# Side-chain changes at an antibody interface with a MIP18 family-like protein

The target is a MIP18 family-like domain-containing protein from Companilactobacillus.

Target sequence: MSTNEIKQVLSTIIDPDMEIDIVNLGLIYNIELSDTICKITMTMPTRSCQYGESIVDKIKKTIENLDGVTQCNINLVWTPAWTKEKMTKLARLSLGM

Starting antibody Fv, numbered sequentially along each chain: VH: QVQLVQSGAEVKKPGSSVKVSCKASGYTFTNYAISWVRQAPGQGLEYLGYILPRSGYTNYNDKFKGRVTITADKSTSTAYMELSSLRSEDTAVYYCARLLKGGGKTQKAVWGQGTMVTVSS VL: DVVMTQSPLSLPVTLGQPASISCRSSQSVYHEFFGNRLYWFQQRPGQSPRRLIYKASNRDSGVPDRFSGSGSGTDFTLKISRVEAEDVGVYYCMQLRYNPKTFGQGTKLEIK

A model of the two together, with the target as the first chain:
């Protein structure tokens, strides 16, 4: 299991309000895989996002179900703050920006 | 030009299923959501759900829970909507649409031509 | 579900006169980063819907400038400065902030 493979799996996790995946939205800051333990450093668009816990839980469950991963630790950070500029070109096109 | 072309009209009996196709052209199919919307005769628009073709992720209106299934075939750039356990109340024109949640000057929301589904005994 | 309430539901208008359609949502459809998640559609008789306005106030390309949208949060308005014969049809507002997406009931515009 590589970090690129983990990133591809993360791109199947969708923000239902944005209708775009969390990777293209620019929420994933870093992915570390040491042996079978994955650490994902990420943010949310706002601190007060009421669905943030459900997205984080979905990431953890999804990654822990992969062969080669026994534990996924989510490091939710607020610095640097997310801005619309962190979205990929694909996300901007998909949202019509 | 961006185009969504739907399959032809269907007449179905109550209790059966219908599967409507929506073929996309003129853009990269996997980059955008496809939504499904219906309109009963003389009535307003009602949202069924959407699919993100790249991932296969779907979101359904709970009103249709368990009866609606939306799929996509990336190889043919075609989305499908299947409605099961049909009732007379399901008689409607069914539309697929690329709604472009953000909307921009260079990208247009596009609707298919609609597919009339008539449910009668 | 977010309820979208349009007013009026029937709108007879004299040719060349202004028309105004109200749309209210049961909760704010404002997104901190993407603005108001509100569209206006026109459905001419026998046709598929066509988007006129996105983000409450932005005209789609090819939409005449006699159409304008305004409002924020929960209260929105579509205006036609001078109604033309081709404007006959049903107008819908739609919110895209919350799932399921929901539409207003429609406003049927007719020339009297």
């Amino acid at each position: 299991m590589s970090t690129n493979e983990i990133k591809q799996v993360l791109s199947t996790i969708i923000d239902p309000d944005m209708e775009i995946d969390i990777v293209n939205l620019g929420l994933i800051y870093n992915i570390e895989l040491s042996d079978t333990i994955c650490k994902i450093t990420m943010t949310m668009p706002t601190r007060s996002c009421q669905y943030g816990e459900s997205i984080v839980d979905k990431i953890k469950k999804t990654i822990e179900n992969l062969d080669g991963v026994t534990q996924c630790n989510i490091n939710l950070v607020w610095t640097p703050a997310w801005t619309k500029e962190k979205m990929t070109k694909l996300a901007r096109l998909s949202l019509g920006m | 030009q961006v185009q969504l072309v739907q399959s032809g009209a269907e007449v179905k009996k109550p209790g059966s299923s219908v599967k409507v196709s929506c073929k996309a052209s003129g853009y990269t199919f996997t980059n955008y959501a496809i939504s499904w919307v219906r309109q009963a005769p003389g009535q307003g628009l009602e949202y069924l759900g959407y699919i993100l073709p790249r991932s296969g992720y779907t979101n359904y209106n709970d009103k249709f829970k368990g009866r609606v299934t939306i799929t996509a075939d990336k190889s043919t750039s075609t989305a499908y909507m299947e409605l099961s356990s049909l009732r007379s109340e399901d008689t409607a024109v069914y539309y697929c649409a690329r709604l472009l949640k953000g909307g921009g000057k260079t990208q247009k929301a596009v609707w298919g031509q609609g597919t009339m589904v008539t449910v009668s005994s | 579900d977010v309820v979208m309430t349009q007013s009026p539901l029937s709108l007879p208008v004299t040719l060349g006169q202004p028309a105004s359609i109200s749309c209210r949502s049961s909760q704010s459809v404002y997104h901190e980063f993407f603005g108001n998640r509100l569209y206006w559609f026109q459905q001419r008789p026998g046709q598929s819907p066509r988007r006129l306005i996105y983000k409450a106030s932005n005209r789609d390309s090819g939409v005449p400038d006699r159409f304008s949208g305004s409002g924020s949060g929960t209260d929105f308005t579509l205006k036609i400065s001078r109604v033309e014969a081709e404007d006959v049809g049903v107008y819908y507002c739609m919110q895209l902030r919350y799932n399921p997406k929901t539409f207003g009931q429609g406003t049927k515009l007719e020339i009297k």

All structures and binding effects here are computed rather than measured, and may be mistaken.

## The VH loops and VL CDR1

The first variant combines VH Y50D and R54T. Tyr50 rests against target Glu19, while Arg54 grazes target Leu90. Binding is predicted to be far weaker than in the reference, the best design so far and here the starting one. No reliable pose emerges, though an aspartate near Glu19 would plausibly be repelled.

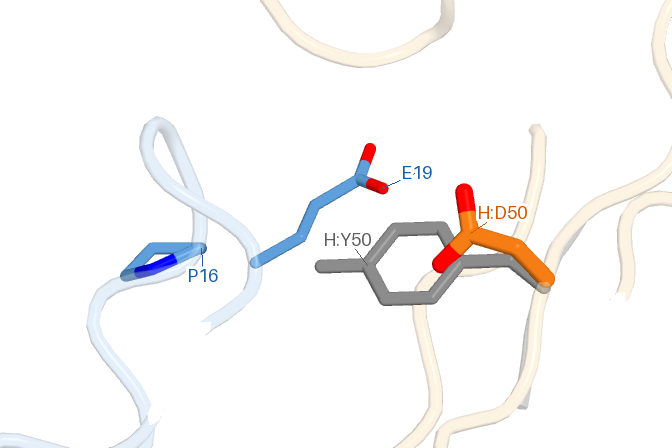
VH Y50D overlaid on the reference pose near Pro16 and Glu19, with the old side chain gray, the new one orange and target residues blue. Dashes in these pictures mark polar contacts in a single prediction; the discussion ignores those that don't recur across predictions.

Next come VH Y32F and VL F34L. Tyr32 contacts target Leu93 and Ser94, and Phe34 contacts target Met18, Met87 and Leu95. The modelled interface is far more stable, and this variant becomes the reference. Phe32 keeps both partners, Leu34 keeps only Met18, and VH Lys101 gains a hydrogen bond to the Met18 backbone. Trimming either side chain may let the loops settle better.

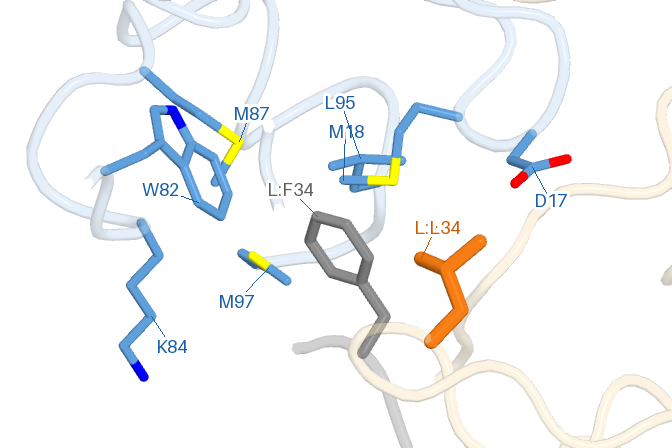
VL F34L among target Met18, Met87 and Leu95.

VH Y57K and K101L accompany VL F33D. Tyr57 covers target Ile14, Lys101 engages target Met18, Glu19 and Leu95, and Phe33 meets target Met18 and Trp82. The prediction is a large loss in affinity, with no dependable pose. Placing charges against hydrophobic partners is a likely cause.

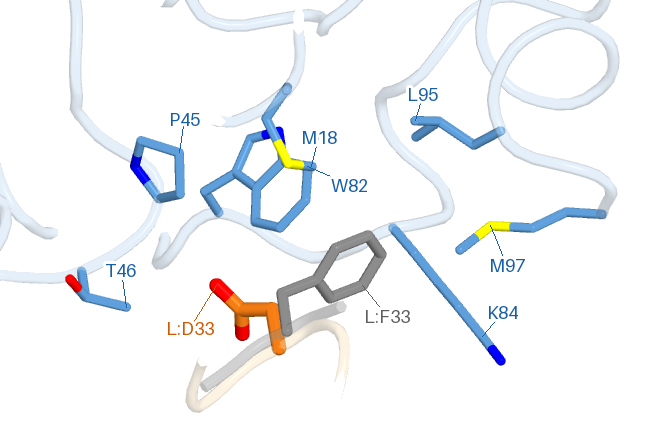
VL F33D overlaid on the reference pose near target Met18 and Trp82.

VH K101G and G102R alter neighbors: Lys101 forms a salt bridge with target Glu19, and Gly102 brushes target Leu95. This mutant is expected to bind about as well as the reference, which stays. The pose shifts, and the new residues make backbone-to-backbone hydrogen bonds with target Ser94 and Leu93. These and new VL contacts may offset the lost bridge.

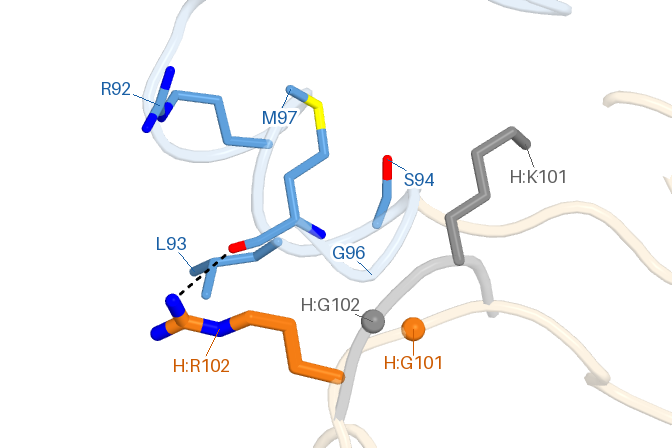
VH K101G and G102R near target Leu93, Ser94 and Gly96, with the old binder overlaid on the new pose.

VL L34I and N99H replace a leucine on target Met18 and an asparagine skimming target Pro16 and Glu19. With these changes, predicted binding weakens. Ile34 reaches target Leu95 as well as Met18, while His99 has no lasting partner. Isoleucine's branching may fit less well, but the contacts give no clear explanation.

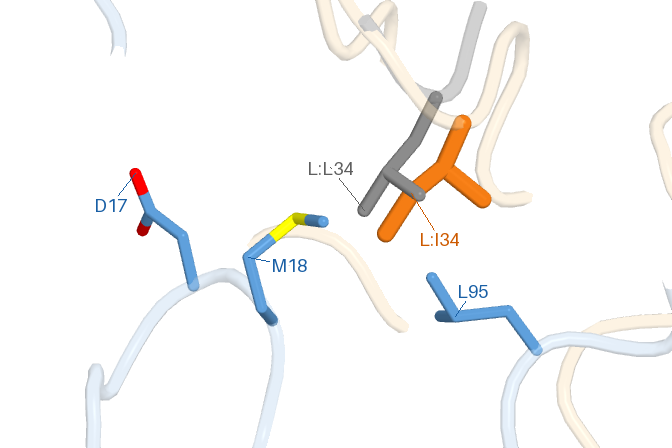
VL L34I beside target Met18 and Leu95.

## Around the target's helices and its Asp17 to Asp21 loop

VH S55Q and K101F replace a serine that grazes target Ile14 and the lysine paired with target Glu19. In this variant, computed binding is stronger, and both changes carry forward. Gln55 lies against Ile14 and hydrogen-bonds to target Asp21 and the Ser11 backbone. Phe101 touches target Met18, Glu19 and Leu95, and VH Asn31 gains a backbone hydrogen bond to target Ser94. Glutamine's longer reach may outweigh the loss of lysine's polar bonds.

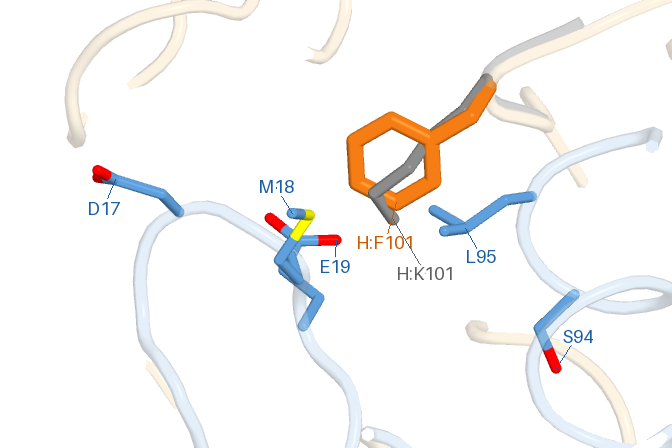
VH K101F beside target Met18, Glu19 and Leu95.

VH N31V comes with VL H31R. Asn31 sits against target Leu90 and Leu93 and bonds to Ser94, while His31 touches target Asp17. The modelled interface is less stable. Val31 still meets the helix but lacks the hydrogen bond, and Arg31 forms a salt bridge with Asp17. An added charge pair apparently does not guarantee a net gain.

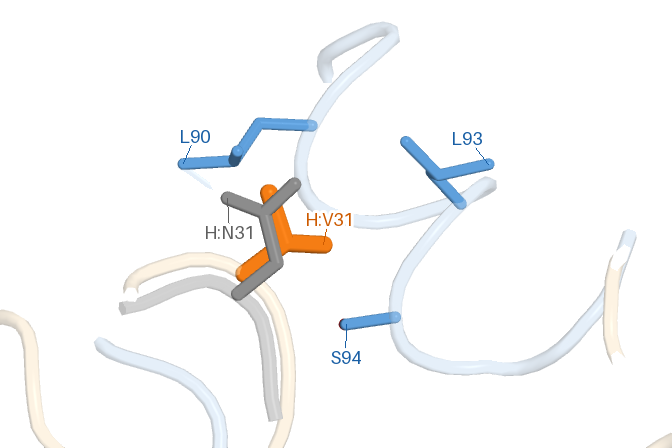
VH N31V against target Leu90, Leu93 and Ser94.

Now consider VL F33Y and Y98R. Phe33 nestles among target Met18, Trp82, Lys84, Met87 and Met97, while Tyr98 hardly reaches target Gln50. The predicted result is a loss in affinity. Arg98 stays peripheral. Tyr33 trades the last three of those partners for target Pro45 and Thr46, hydrogen-bonding to the Pro45 backbone, which may not repay the lost packing.

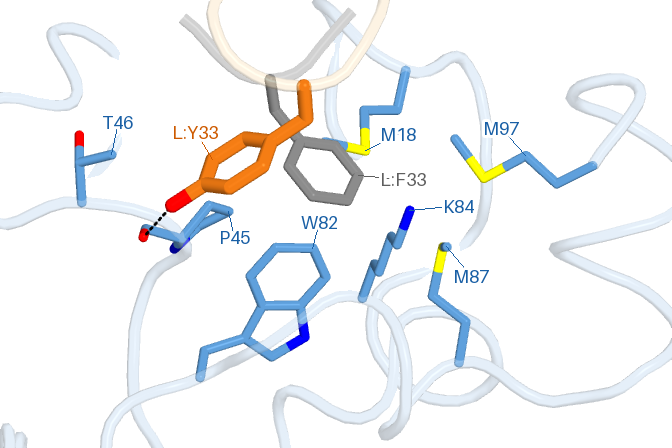
VL F33Y among target Met18, Pro45, Thr46 and Trp82.

VH F101K joins VL Y30L and E32K. Phe101 contacts target Met18, Glu19 and Leu95, Tyr30 has no regular partner, and Glu32 touches target Thr46. This mutant is expected to bind more avidly and becomes the reference. Lys101 restores the Glu19 salt bridge, VH Tyr50 hydrogen-bonds to that glutamate, Lys32 keeps Thr46, and Leu30 stays unengaged. More positive charge plausibly suits this acidic surface.

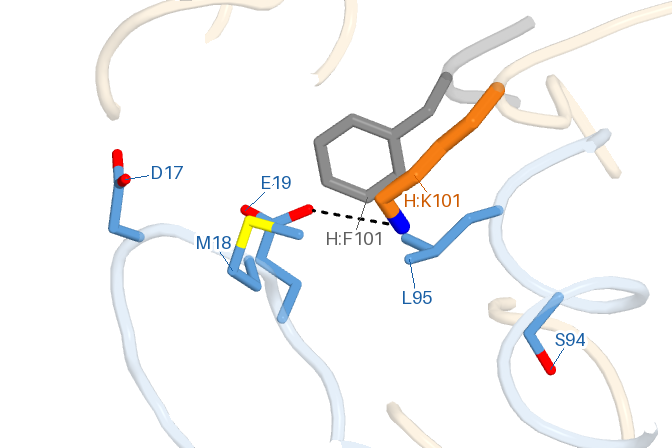
VH F101K beside target Met18, Glu19 and Leu95.

## The CDR3 loops and their neighbors

VH L52K and VL R97Y replace a leucine on target Ile14 and an arginine salt-bridged to target Asp17. With this pair, predicted binding weakens sharply, and no trustworthy pose remains. Either setting a charge against isoleucine or removing the aspartate's partner could be responsible.

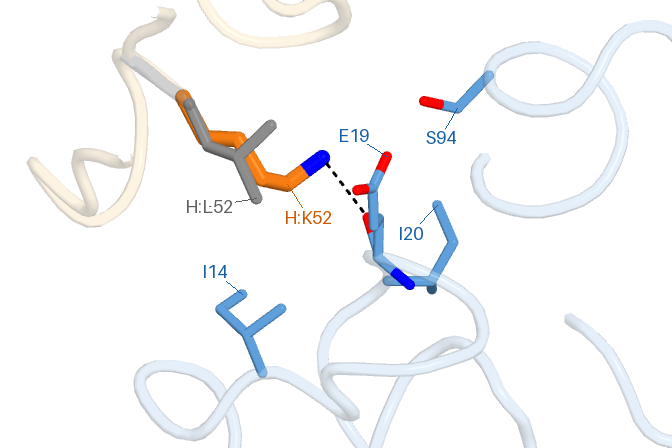
VH L52K near target Ile14 and Glu19.

VH K101L and Q107A act on the lysine contacting target Glu19 and Leu95 and a glutamine hydrogen-bonded to the target Leu93 backbone. In this variant, computed binding is weaker than in the reference. Leu101 only skims target Ser94, and Ala107 only skims Leu93. Two polar links seem to be lost with little packing in return.

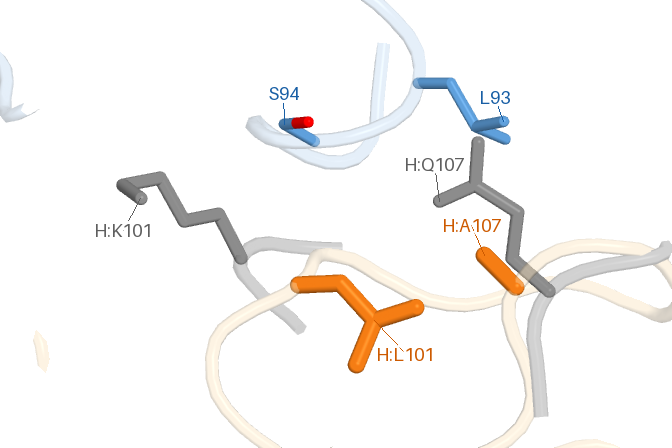
VH K101L and Q107A near target Leu93 and Ser94, with the old binder overlaid on the new pose.

VH R54Q and VL R97T exchange two arginines, the first lying on target Leu90 and the second paired with target Asp17. The interface is predicted to be less stable. Neither replacement holds a contact, suggesting that arginine's length or charge matters at one or both sites.

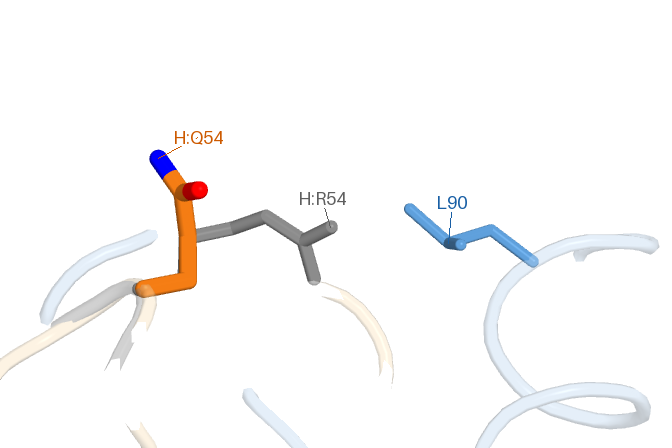
VH R54Q near target Leu90.

VL H31L and K101Y replace a histidine hydrogen-bonded to target Asp17 and the VL lysine that also bridges to target Glu19. The calculation points to a large loss in affinity and yields no reliable pose. Depriving both carboxylates of a partner is the likely cost.

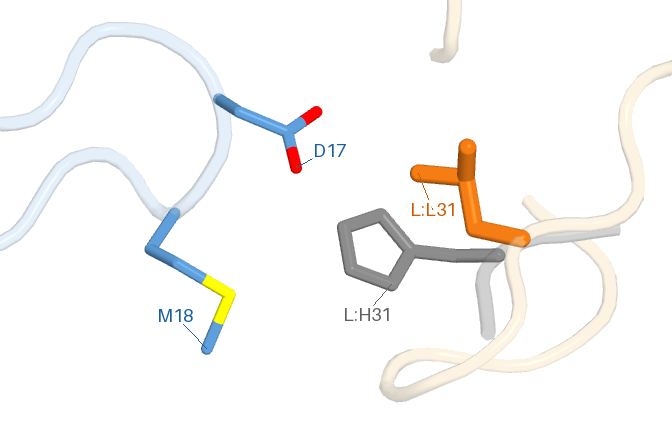
VL H31L overlaid on the reference pose near target Asp17 and Met18.

## VL CDR1 and VH CDR2

VL L30Y and F33Q change an unengaged leucine and the ring touching target Met18, Pro45, Thr46, Trp82 and Lys84. This mutant is expected to bind more avidly and becomes the reference. Tyr30 finds no steady partner, while Gln33 keeps Met18 and Trp82 and adds a backbone hydrogen bond to Lys84. A flexible, neutral side chain may allow that bond, though neither change is tested alone.

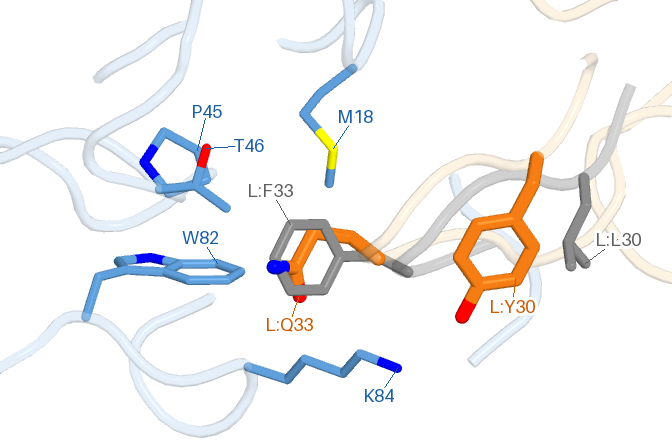
VL F33Q and L30Y with target Met18, Trp82 and Lys84.

VH R54K and Y57F are conservative changes at residues resting on target Leu90 and Ile14, respectively. With them, modelled binding weakens. Phe57 still covers Ile14, but Lys54 only grazes target Asn24 and Leu90. Looser packing there or the missing tyrosine hydroxyl could account for the difference.

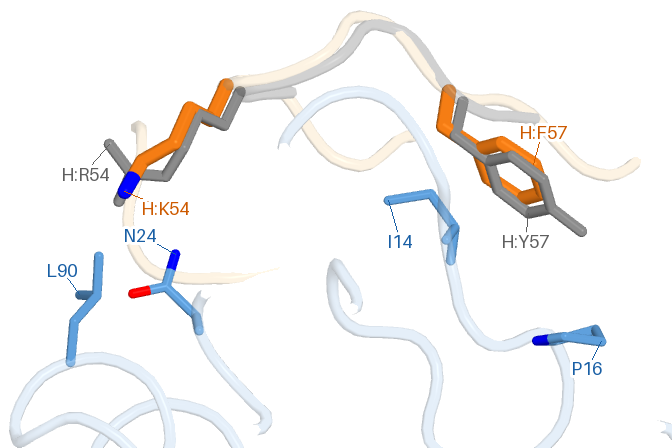
VH Y57F and R54K near target Ile14, Asn24 and Leu90.

VH L52V and Y57H shrink two side chains that lie against target Ile14. In this variant, predicted binding is far weaker than in the reference. His57 retains the contact, but Val52 scarcely reaches it. Despite new contacts elsewhere, thinner hydrophobic cover on Ile14 appears costly.

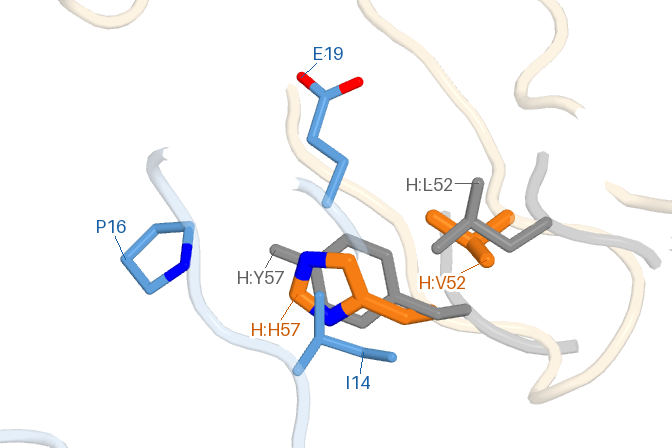
VH L52V and Y57H near target Ile14, Pro16 and Glu19.

## What the target wants from a binder

The best design overall carries VH Y32F and S55Q with VL E32K, F33Q and F34L, and is predicted to bind far better than the start.

Final sequence: VH: QVQLVQSGAEVKKPGSSVKVSCKASGYTFTNFAISWVRQAPGQGLEYLGYILPRQGYTNYNDKFKGRVTITADKSTSTAYMELSSLRSEDTAVYYCARLLKGGGKTQKAVWGQGTMVTVSS VL: DVVMTQSPLSLPVTLGQPASISCRSSQSVYHKQLGNRLYWFQQRPGQSPRRLIYKASNRDSGVPDRFSGSGSGTDFTLKISRVEAEDVGVYYCMQLRYNPKTFGQGTKLEIK

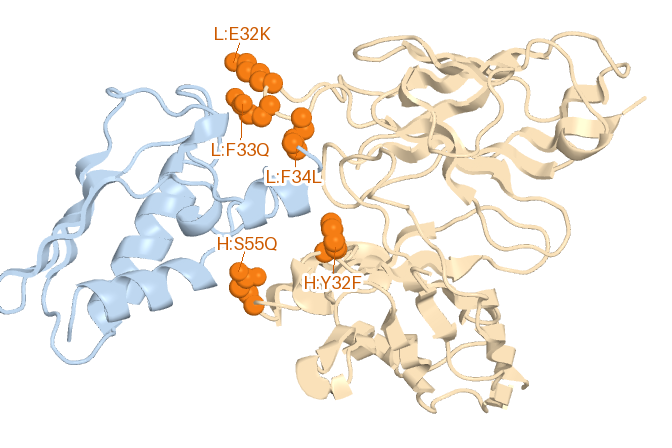
The final complex, with the target pale blue, the binder pale orange and side chains that differ from the start as orange spheres.

The predictions favor positive charges and hydrogen-bond donors around the target's acidic loop: VL Arg97 and His31 for Asp17, and VH Tyr50 and Lys101 of both chains for Glu19. Target Ile14 prefers the bulky cover of VH Leu52 and Tyr57, with the long, polar VH Gln55 alongside. The target helix from Leu90 to Ser94 takes packing from VH Phe32 and Arg54 and hydrogen bonds from VH Asn31 and Gln107. Near target Met18, the favored residues are neutral and medium-sized, VL Gln33 and Leu34.

The predictions disfavor an acid facing Glu19, charged or smaller residues over Ile14, and removal of salt bridges without compensating bonds. Because every variant combines changes, each single-position preference remains an inference.